# Reshaping a nanobody interface against a FeoA-like protein

The target was a ferrous iron transporter FeoA-like domain-containing protein from unclassified Candidatus Omnitrophota, possibly a single domain of it: MVVSLADMKTGEVGVVTDIQGGSGAARKIQNIGITVGKKIKKTGAHFRRGPQTLSVDNFNVAIGFGMASKILVEVKR

The starting binder was a nanobody of 120 residues: EVQLVESGGGLVQAGGSLRLSCAASGFSFSRIETYWYRQAPGKEREWVAAIDLDSRIGYADSVKGRFTISRDNSKNTVYLQMNSLKPEDTAVYYCNVIYWLDEDFGRDYWGQGTQVTVSS

Folding the sequences together gives this model.
């Protein structure tokens, strides 16, 4: 099942399948270490479309809701 | 070097007060949002209060009017003043900081938590 990073449930682990948006958005996402094929874990989401948090390569990262919606992840549900 | 240290927890009678502190060293205050969360045994983690980059403040409905979040920039510390405490406020309280590197991306930091126990 493929969902956006913003729609991942806290504690879910998945593999990045696609990064949407323009080349500028994709470059920013890739520069922080989130690339197609990367394994990530959703660690939290703040209320009212606030920051989305995740673990990637043992780093804890926060991403704004809009940018998080551009990152597609395959999860098992 | 970035560190978050919570303190101020303890045992208190119902109706009492506690003040929690989150000492946030190594941060630029213009780039942080601070959240207080709590988690009671067997329950999901629950948002309690927040102060954002623009110093806008929010509270969960269950604590409005009893809890106050504040910030002292001279001490690099965010506080949660908890008044009129109830047994249902019993939980481990966590400080969470989002340190924004730019508009879209930041680092997520959590303290180890401080226990608050409210007896009847």
């Amino acid at each position: 099942m493929v969902v956006s990073l913003a729609d991942m449930k806290t504690g879910e682990v998945g593999v990045v399948t696609d990064i949407q948006g323009g080349s500028g958005a994709a470059r920013k996402i890739q520069n922080i270490g989130i690339t197609v094929g990367k394994k990530i874990k959703k660690t939290g989401a703040h209320f009212r479309r606030g920051p989305q948090t995740l673990s990637v390569d043992n780093f804890n990262v926060a991403i704004g809701f809009g940018m998080a919606s551009k990152i597609l992840v395959e999860v098992k549900r | 070097e970035v560190q978050l240290v919570e303190s101020g927890g303890g045992l208190v009678q119902a109706g009492g007060s506690l003040r929690l502190s989150c000492a946030a060293s190594g941060f630029s205050f213009s780039r942080i949002e601070t959240y207080w969360y709590r988690q009671a045994p067997g329950k999901e983690r629950e948002w309690v209060a927040a102060i954002d980059l623009d110093s806008r403040i929010g509270y969960a409905d269950s604590v409005k009017g009893r809890f106050t979040i504040s910030r002292d920039n001279s001490k690099n510390t965010v506080y949660l003043q908890m008044n009129s405490l109830k047994p249902e406020d019993t939980a481990v309280y966590y400080c969470n900081v989002i340190y924004w590197l730019d508009e879209d991306f930041g680092r997520d930091y959590w303290g180890q938590g401080t226990q608050v126990t409210v007896s009847s």

The site centred on target strands carrying T43 to H46, P51, T53 and N60 to I63, together with the helical residues K28, I32 and M67. The nanobody's CDR3 loop made backbone hydrogen bonds to target A62 and G64 and set its F105 against the helical patch. Binder Y35, Y37 and W47 gathered around target H46 and F47.

Numbering is sequential along each chain and follows no antibody scheme. Every structure described here, and every gain, loss or tie, was computed rather than measured.

## CDR3, the helical patch and the strands

The first mutant combined two CDR3 substitutions, F to D at position 105 and R to I at position 107, and ranked far worse than the starting design. Binder F105 had nestled against target K28, I29, I32, I63 and M67, whereas R107 had only grazed the neighbouring strand. The mutant could not be placed reliably on the target. One likely reason is the cost of pushing a charged carboxylate into a largely hydrophobic patch.

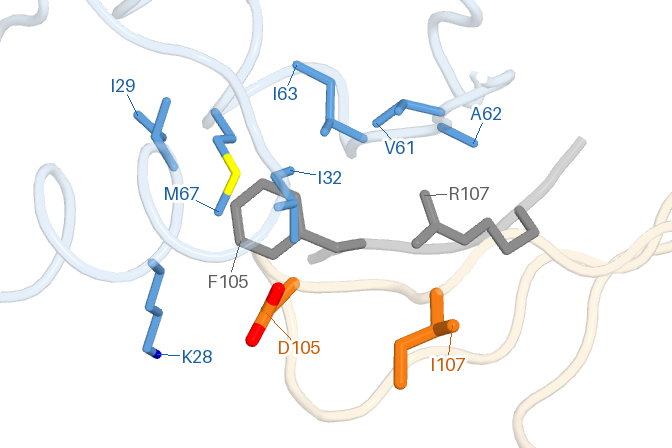
F to D at position 105 and R to I at position 107, with old side chains in gray, new ones in orange and target residues, including K28, I32 and I63, in blue. Dashes in these pictures mark polar contacts in a single prediction; the discussion ignores those that don't recur across predictions.

Changing N to I at position 96 and D to Y at position 108, both in CDR3, left predicted binding about the same. Isoleucine could not keep the asparagine's hydrogen bond to target H46. The tyrosine reached further than the aspartate, retaining contact with target T53 and N60 while hydrogen bonding to T43 and N60. Gains and losses may have cancelled, and neither substitution was kept.

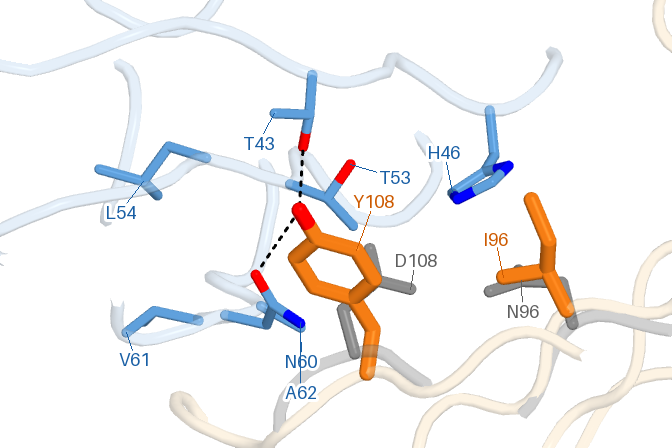
N to I at position 96 and D to Y at position 108, near target T43, H46, T53 and N60.

A mutant with N to Q at position 96 and F to M at position 105 ranked level with the start and was set aside. Glutamine hydrogen bonded to target T53 instead of H46. Methionine still lay against target K28, I32 and I63, though no longer I29 or M67, suggesting that this patch did not require an aromatic ring.

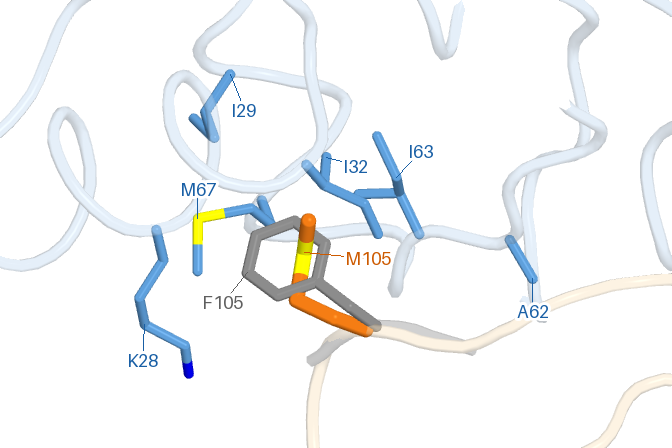
F to M at position 105, beside target K28, I29, I32, I63 and M67.

On its own, F to P at position 105 gave a far poorer predicted binder. No dependable model of the complex emerged. Proline has little of phenylalanine's reach toward the target helices, and its ring restricts the backbone, which may have disturbed the hydrogen bonds made by binder D104 and G106 on either side.

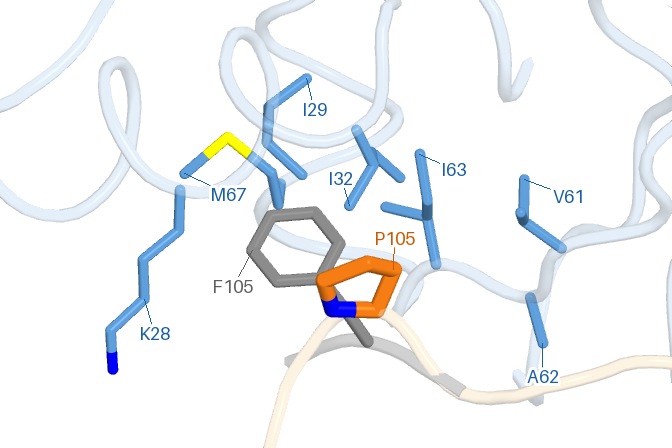
F to P at position 105, with target K28, I32, I63 and M67.

Y to L at position 35, in CDR1, together with G to S at position 106, in CDR3, was predicted to diminish binding sharply. Binder Y35 had rested on target H46, and G106 had paired with the backbone of target A62. The new binding arrangement was uncertain. A side chain at position 106 might crowd that close pairing, although losing the aromatic ring could also be responsible.

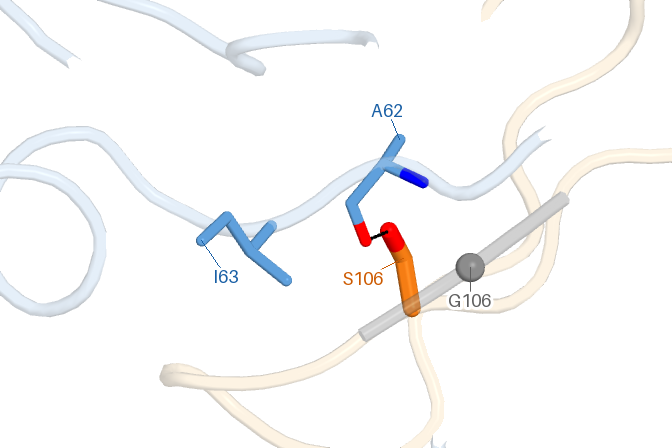
G to S at position 106, next to target A62 and I63.

With F to Y at position 105 and R to I at position 107, the ranking hardly moved, so the start remained the best design so far. Tyrosine kept only target I32 among the phenylalanine's partners, and isoleucine merely brushed target N60. The salt bridge to target K28 passed from binder D104 to D102. Because I107 was tolerated here, D105 became the likelier cause of the first mutant's result.

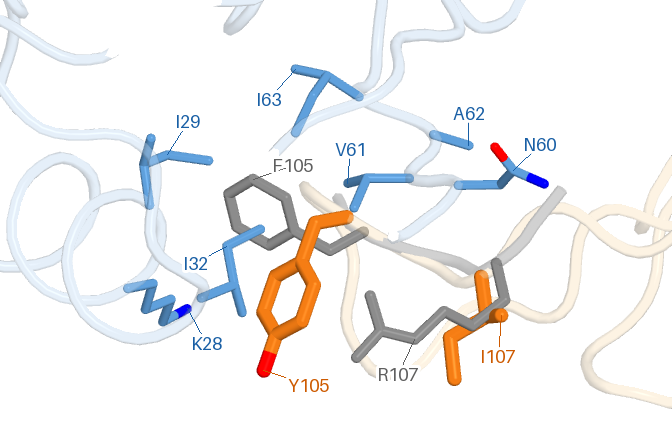
F to Y at position 105 and R to I at position 107, near target K28, I32 and N60.

A triple mutant, Y to V at position 35, D to L at position 104 and G to L at position 106, underperformed severely in silico. It found no convincing position on the target. Leucine could not reproduce the salt bridge from binder D104 to target K28, and positions 35 and 106 had again changed together, so the damage could not be assigned to any one substitution.

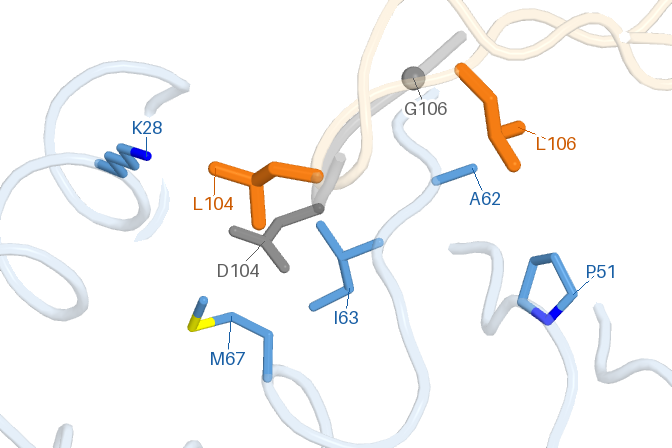
D to L at position 104 and G to L at position 106, with target K28, A62 and M67.

Pairing F to I at position 105 with D to S at position 108 produced a better predicted binder. Isoleucine kept hydrophobic contact with target I32 and M67. Serine touched target T53 and N60, as aspartate had, and added contact with V61 and a backbone hydrogen bond to N60. A small, uncharged residue may have let the loop lie closer to the strand. Elsewhere, binder Y37 shifted from target H46 to G44 and A45, and binder N96 lost its bond to H46. Neither substitution was tested alone, and both were carried forward.

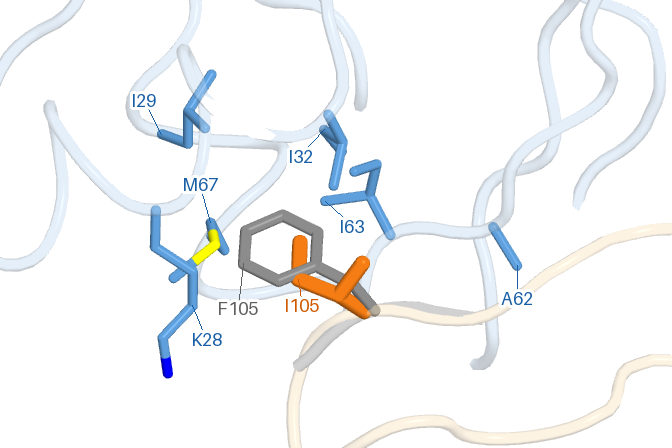
F to I at position 105, among target K28, I32, I63 and M67.

## CDR2 and the target surface around H46

G to D at position 58, in CDR2, outperformed the best design so far in silico. Glycine had made no lasting contact, but aspartate hydrogen bonded to target H46 and formed a salt bridge with R48 in the adjoining target loop. Binder D61 also gained a salt bridge to that arginine. A carboxylate appeared to suit this polar, positively charged spot, and D58 was retained.

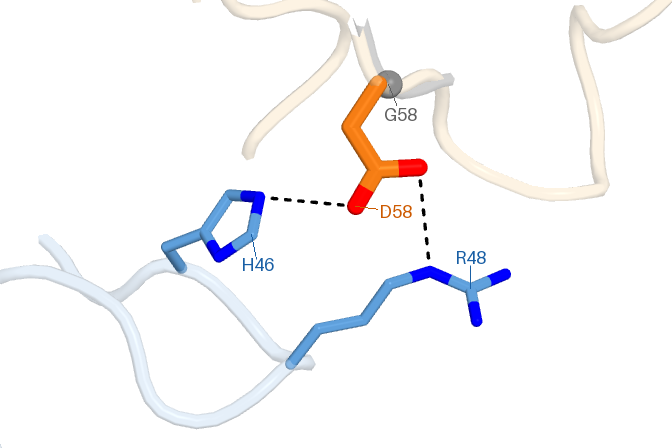
G to D at position 58, with target H46 and R48.

The modelled interface deteriorated greatly with D to N at position 58 and I to K at position 98. The neutral asparagine held neither target H46 nor R48. In CDR3, lysine still lay against target P51 and A62 and hydrogen bonded to T53, but it put a charge where isoleucine had offered a nonpolar surface. Either the lost salt bridge or partial burial of that charge could explain the drop, and D58 and I98 stayed.

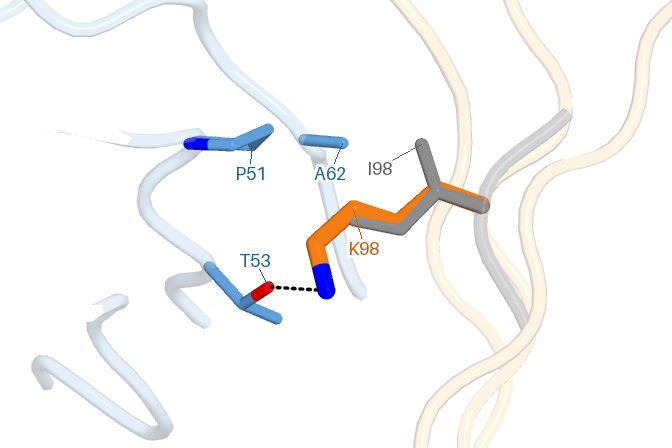
I to K at position 98, beside target P51, T53 and A62.

## Along the strands and at the rim

R to L at position 107 alone made no appreciable difference to predicted binding and was not adopted. Arginine had only skimmed target N60 and A62, and leucine skimmed just N60. With so little contact, the charge at this position seemed to matter little.

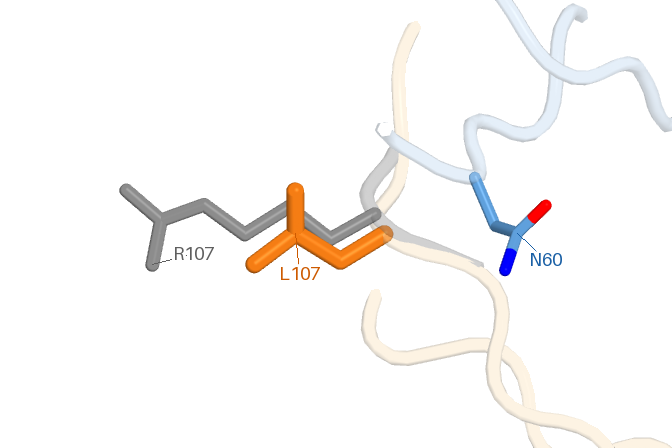
R to L at position 107, near target N60.

The next mutant carried D to E at position 104, I to V at position 105 and S to G at position 108, and it ranked worse. Glutamate preserved the aspartate's contacts, including the salt bridge to target K28. Valine touched target I32 but no longer M67, while glycine kept the backbone bond to target N60 and gave up the serine's packing. The two shortened side chains are plausible causes, though binder Y37 also lost its hold on target G44 and A45.

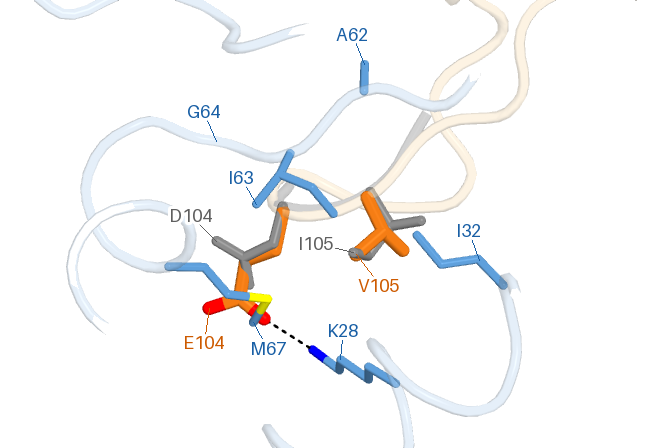
D to E at position 104 and I to V at position 105, with target K28, I32, G64 and M67.

Introducing W to Y at position 100 and R to Y at position 107 was predicted to diminish binding. The CDR3 tryptophan had covered target P51, A62 and I63, whereas the smaller tyrosine scarcely reached P51. Binder Y107 picked up contact with target I32, but binder D58 lost its hydrogen bond to target H46. The new contact apparently could not make up for the losses.

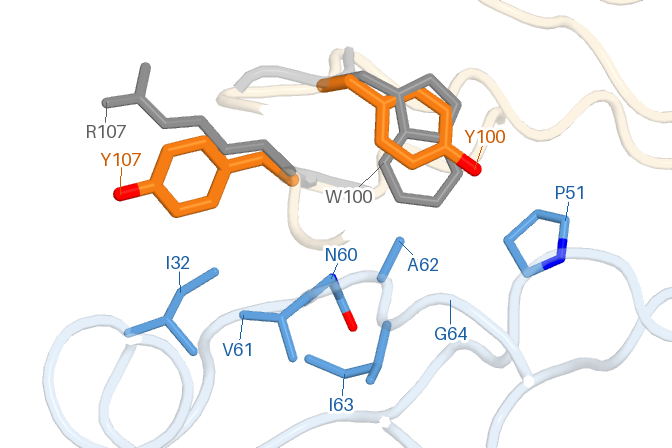
W to Y at position 100 and R to Y at position 107, near target I32, P51, A62 and I63.

Y to R at position 59, in CDR2, with S to N at position 108 made a poorer predicted binder. The tyrosine had lightly touched target R48; arginine made no stable contact and may have been repelled by the like charge. Asparagine kept the backbone bond to target N60 but lost V61. Binder Y37 also moved from target G44 and A45 back to H46.

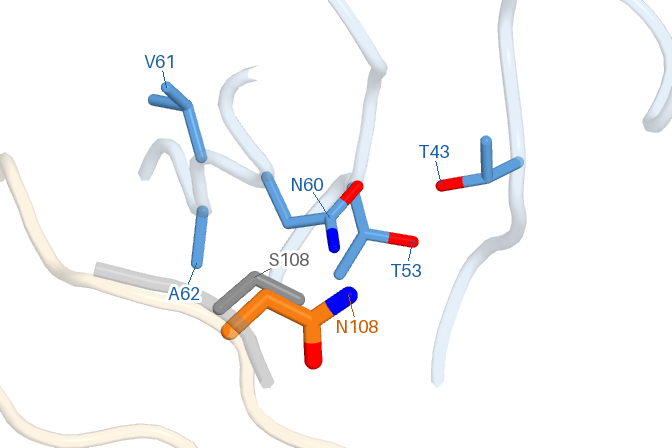
S to N at position 108, with target T53, N60 and V61.

A mutant with A to H at position 50, in CDR2, and R to S at position 107 underperformed in silico. Histidine lost the alanine's glancing contact with target H46, and serine brushed the same target residues as arginine, so the direct contacts explained little. The effect may have been indirect: binder W47 lost contact with target H46, while binder Y37 and N96 returned to it.

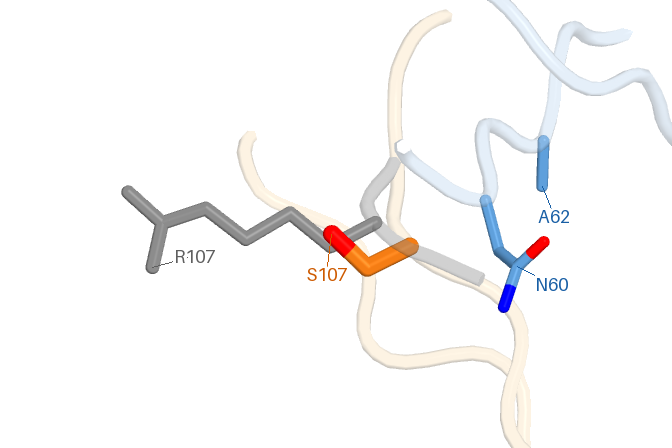
R to S at position 107, near target N60 and A62.

When A to H at position 50 was instead combined with W to I at position 100, the design ranked far worse. The same rearrangement appeared around target H46, and isoleucine kept none of the tryptophan's packing against target P51, A62 and I63. The steeper fall than in the preceding mutant suggested that the broad indole ring mattered. The best design so far remained the one carrying D58, I105 and S108.

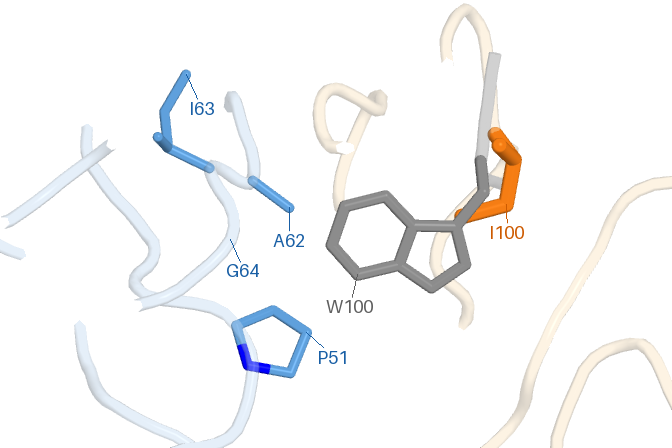
W to I at position 100, beside target P51, A62, I63 and G64.

With I to L at position 32 and T to S at position 34, both in the binder's CDR1, plus R to L at position 107, the modelled interface improved. Neither CDR1 position had a persistent target contact before or after, and L107 only grazed target N60. New contacts arose in the framework: binder Y37 packed against target A45, binder E44 met target K9, and the backbone of binder R45 hydrogen bonded to target T10. Since L107 alone had been neutral, the CDR1 substitutions may have adjusted how the nanobody sat, though the contacts did not show how. All three were kept.

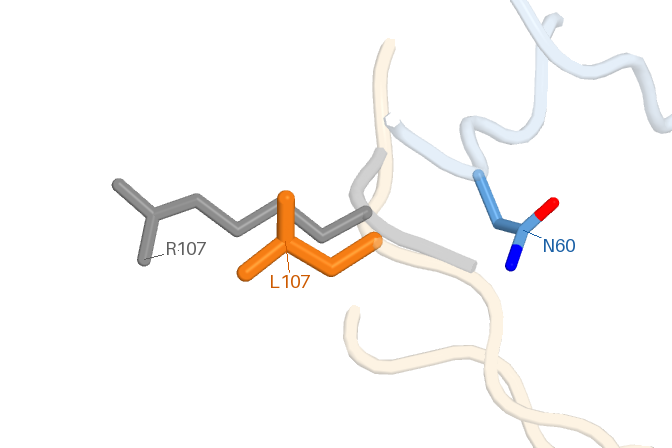
R to L at position 107, shown with target N60.

## The whole interface

That mutant was the best design overall: EVQLVESGGGLVQAGGSLRLSCAASGFSFSRLESYWYRQAPGKEREWVAAIDLDSRIDYADSVKGRFTISRDNSKNTVYLQMNSLKPEDTAVYYCNVIYWLDEDIGLSYWGQGTQVTVSS

It carried L32, S34, D58, I105, L107 and S108, and ranked far better than the start. Its interface was predicted with moderate confidence.

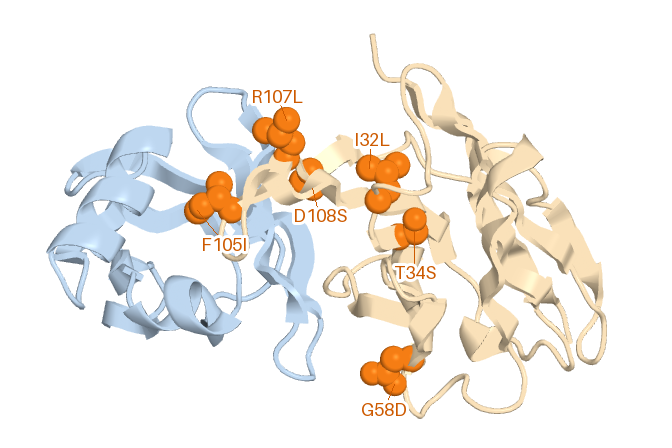
The final complex, with the target in pale blue, the binder in pale orange and side chains that differ from the start as orange spheres.

Against this target, the predictions favor a CDR3 whose backbone pairs with target G64, A62 and N60 through binder positions 104, 106 and 108. The preferred side chains were an acid at 104 facing target K28, glycine at 106 and a small, neutral serine at 108. Binder position 105 called for a sizeable hydrophobic residue against target I32 and M67, with isoleucine in the best combination. Nonpolar I98 and the large ring of W100 covered target P51 and A62.

Outside CDR3, the predictions favor keeping the binder's aromatic Y35, Y37 and W47 around target G44 to F47, and placing aspartate at binder position 58 to meet target H46 and R48, the only gain traced to a single substitution. Position 107 appeared comparatively tolerant. The predictions argue against proline at 105 and, less directly because these came in combinations, against charge at 98 or 105, a smaller residue at 35 or 100, any side chain at 106, histidine at 50 and arginine at 59.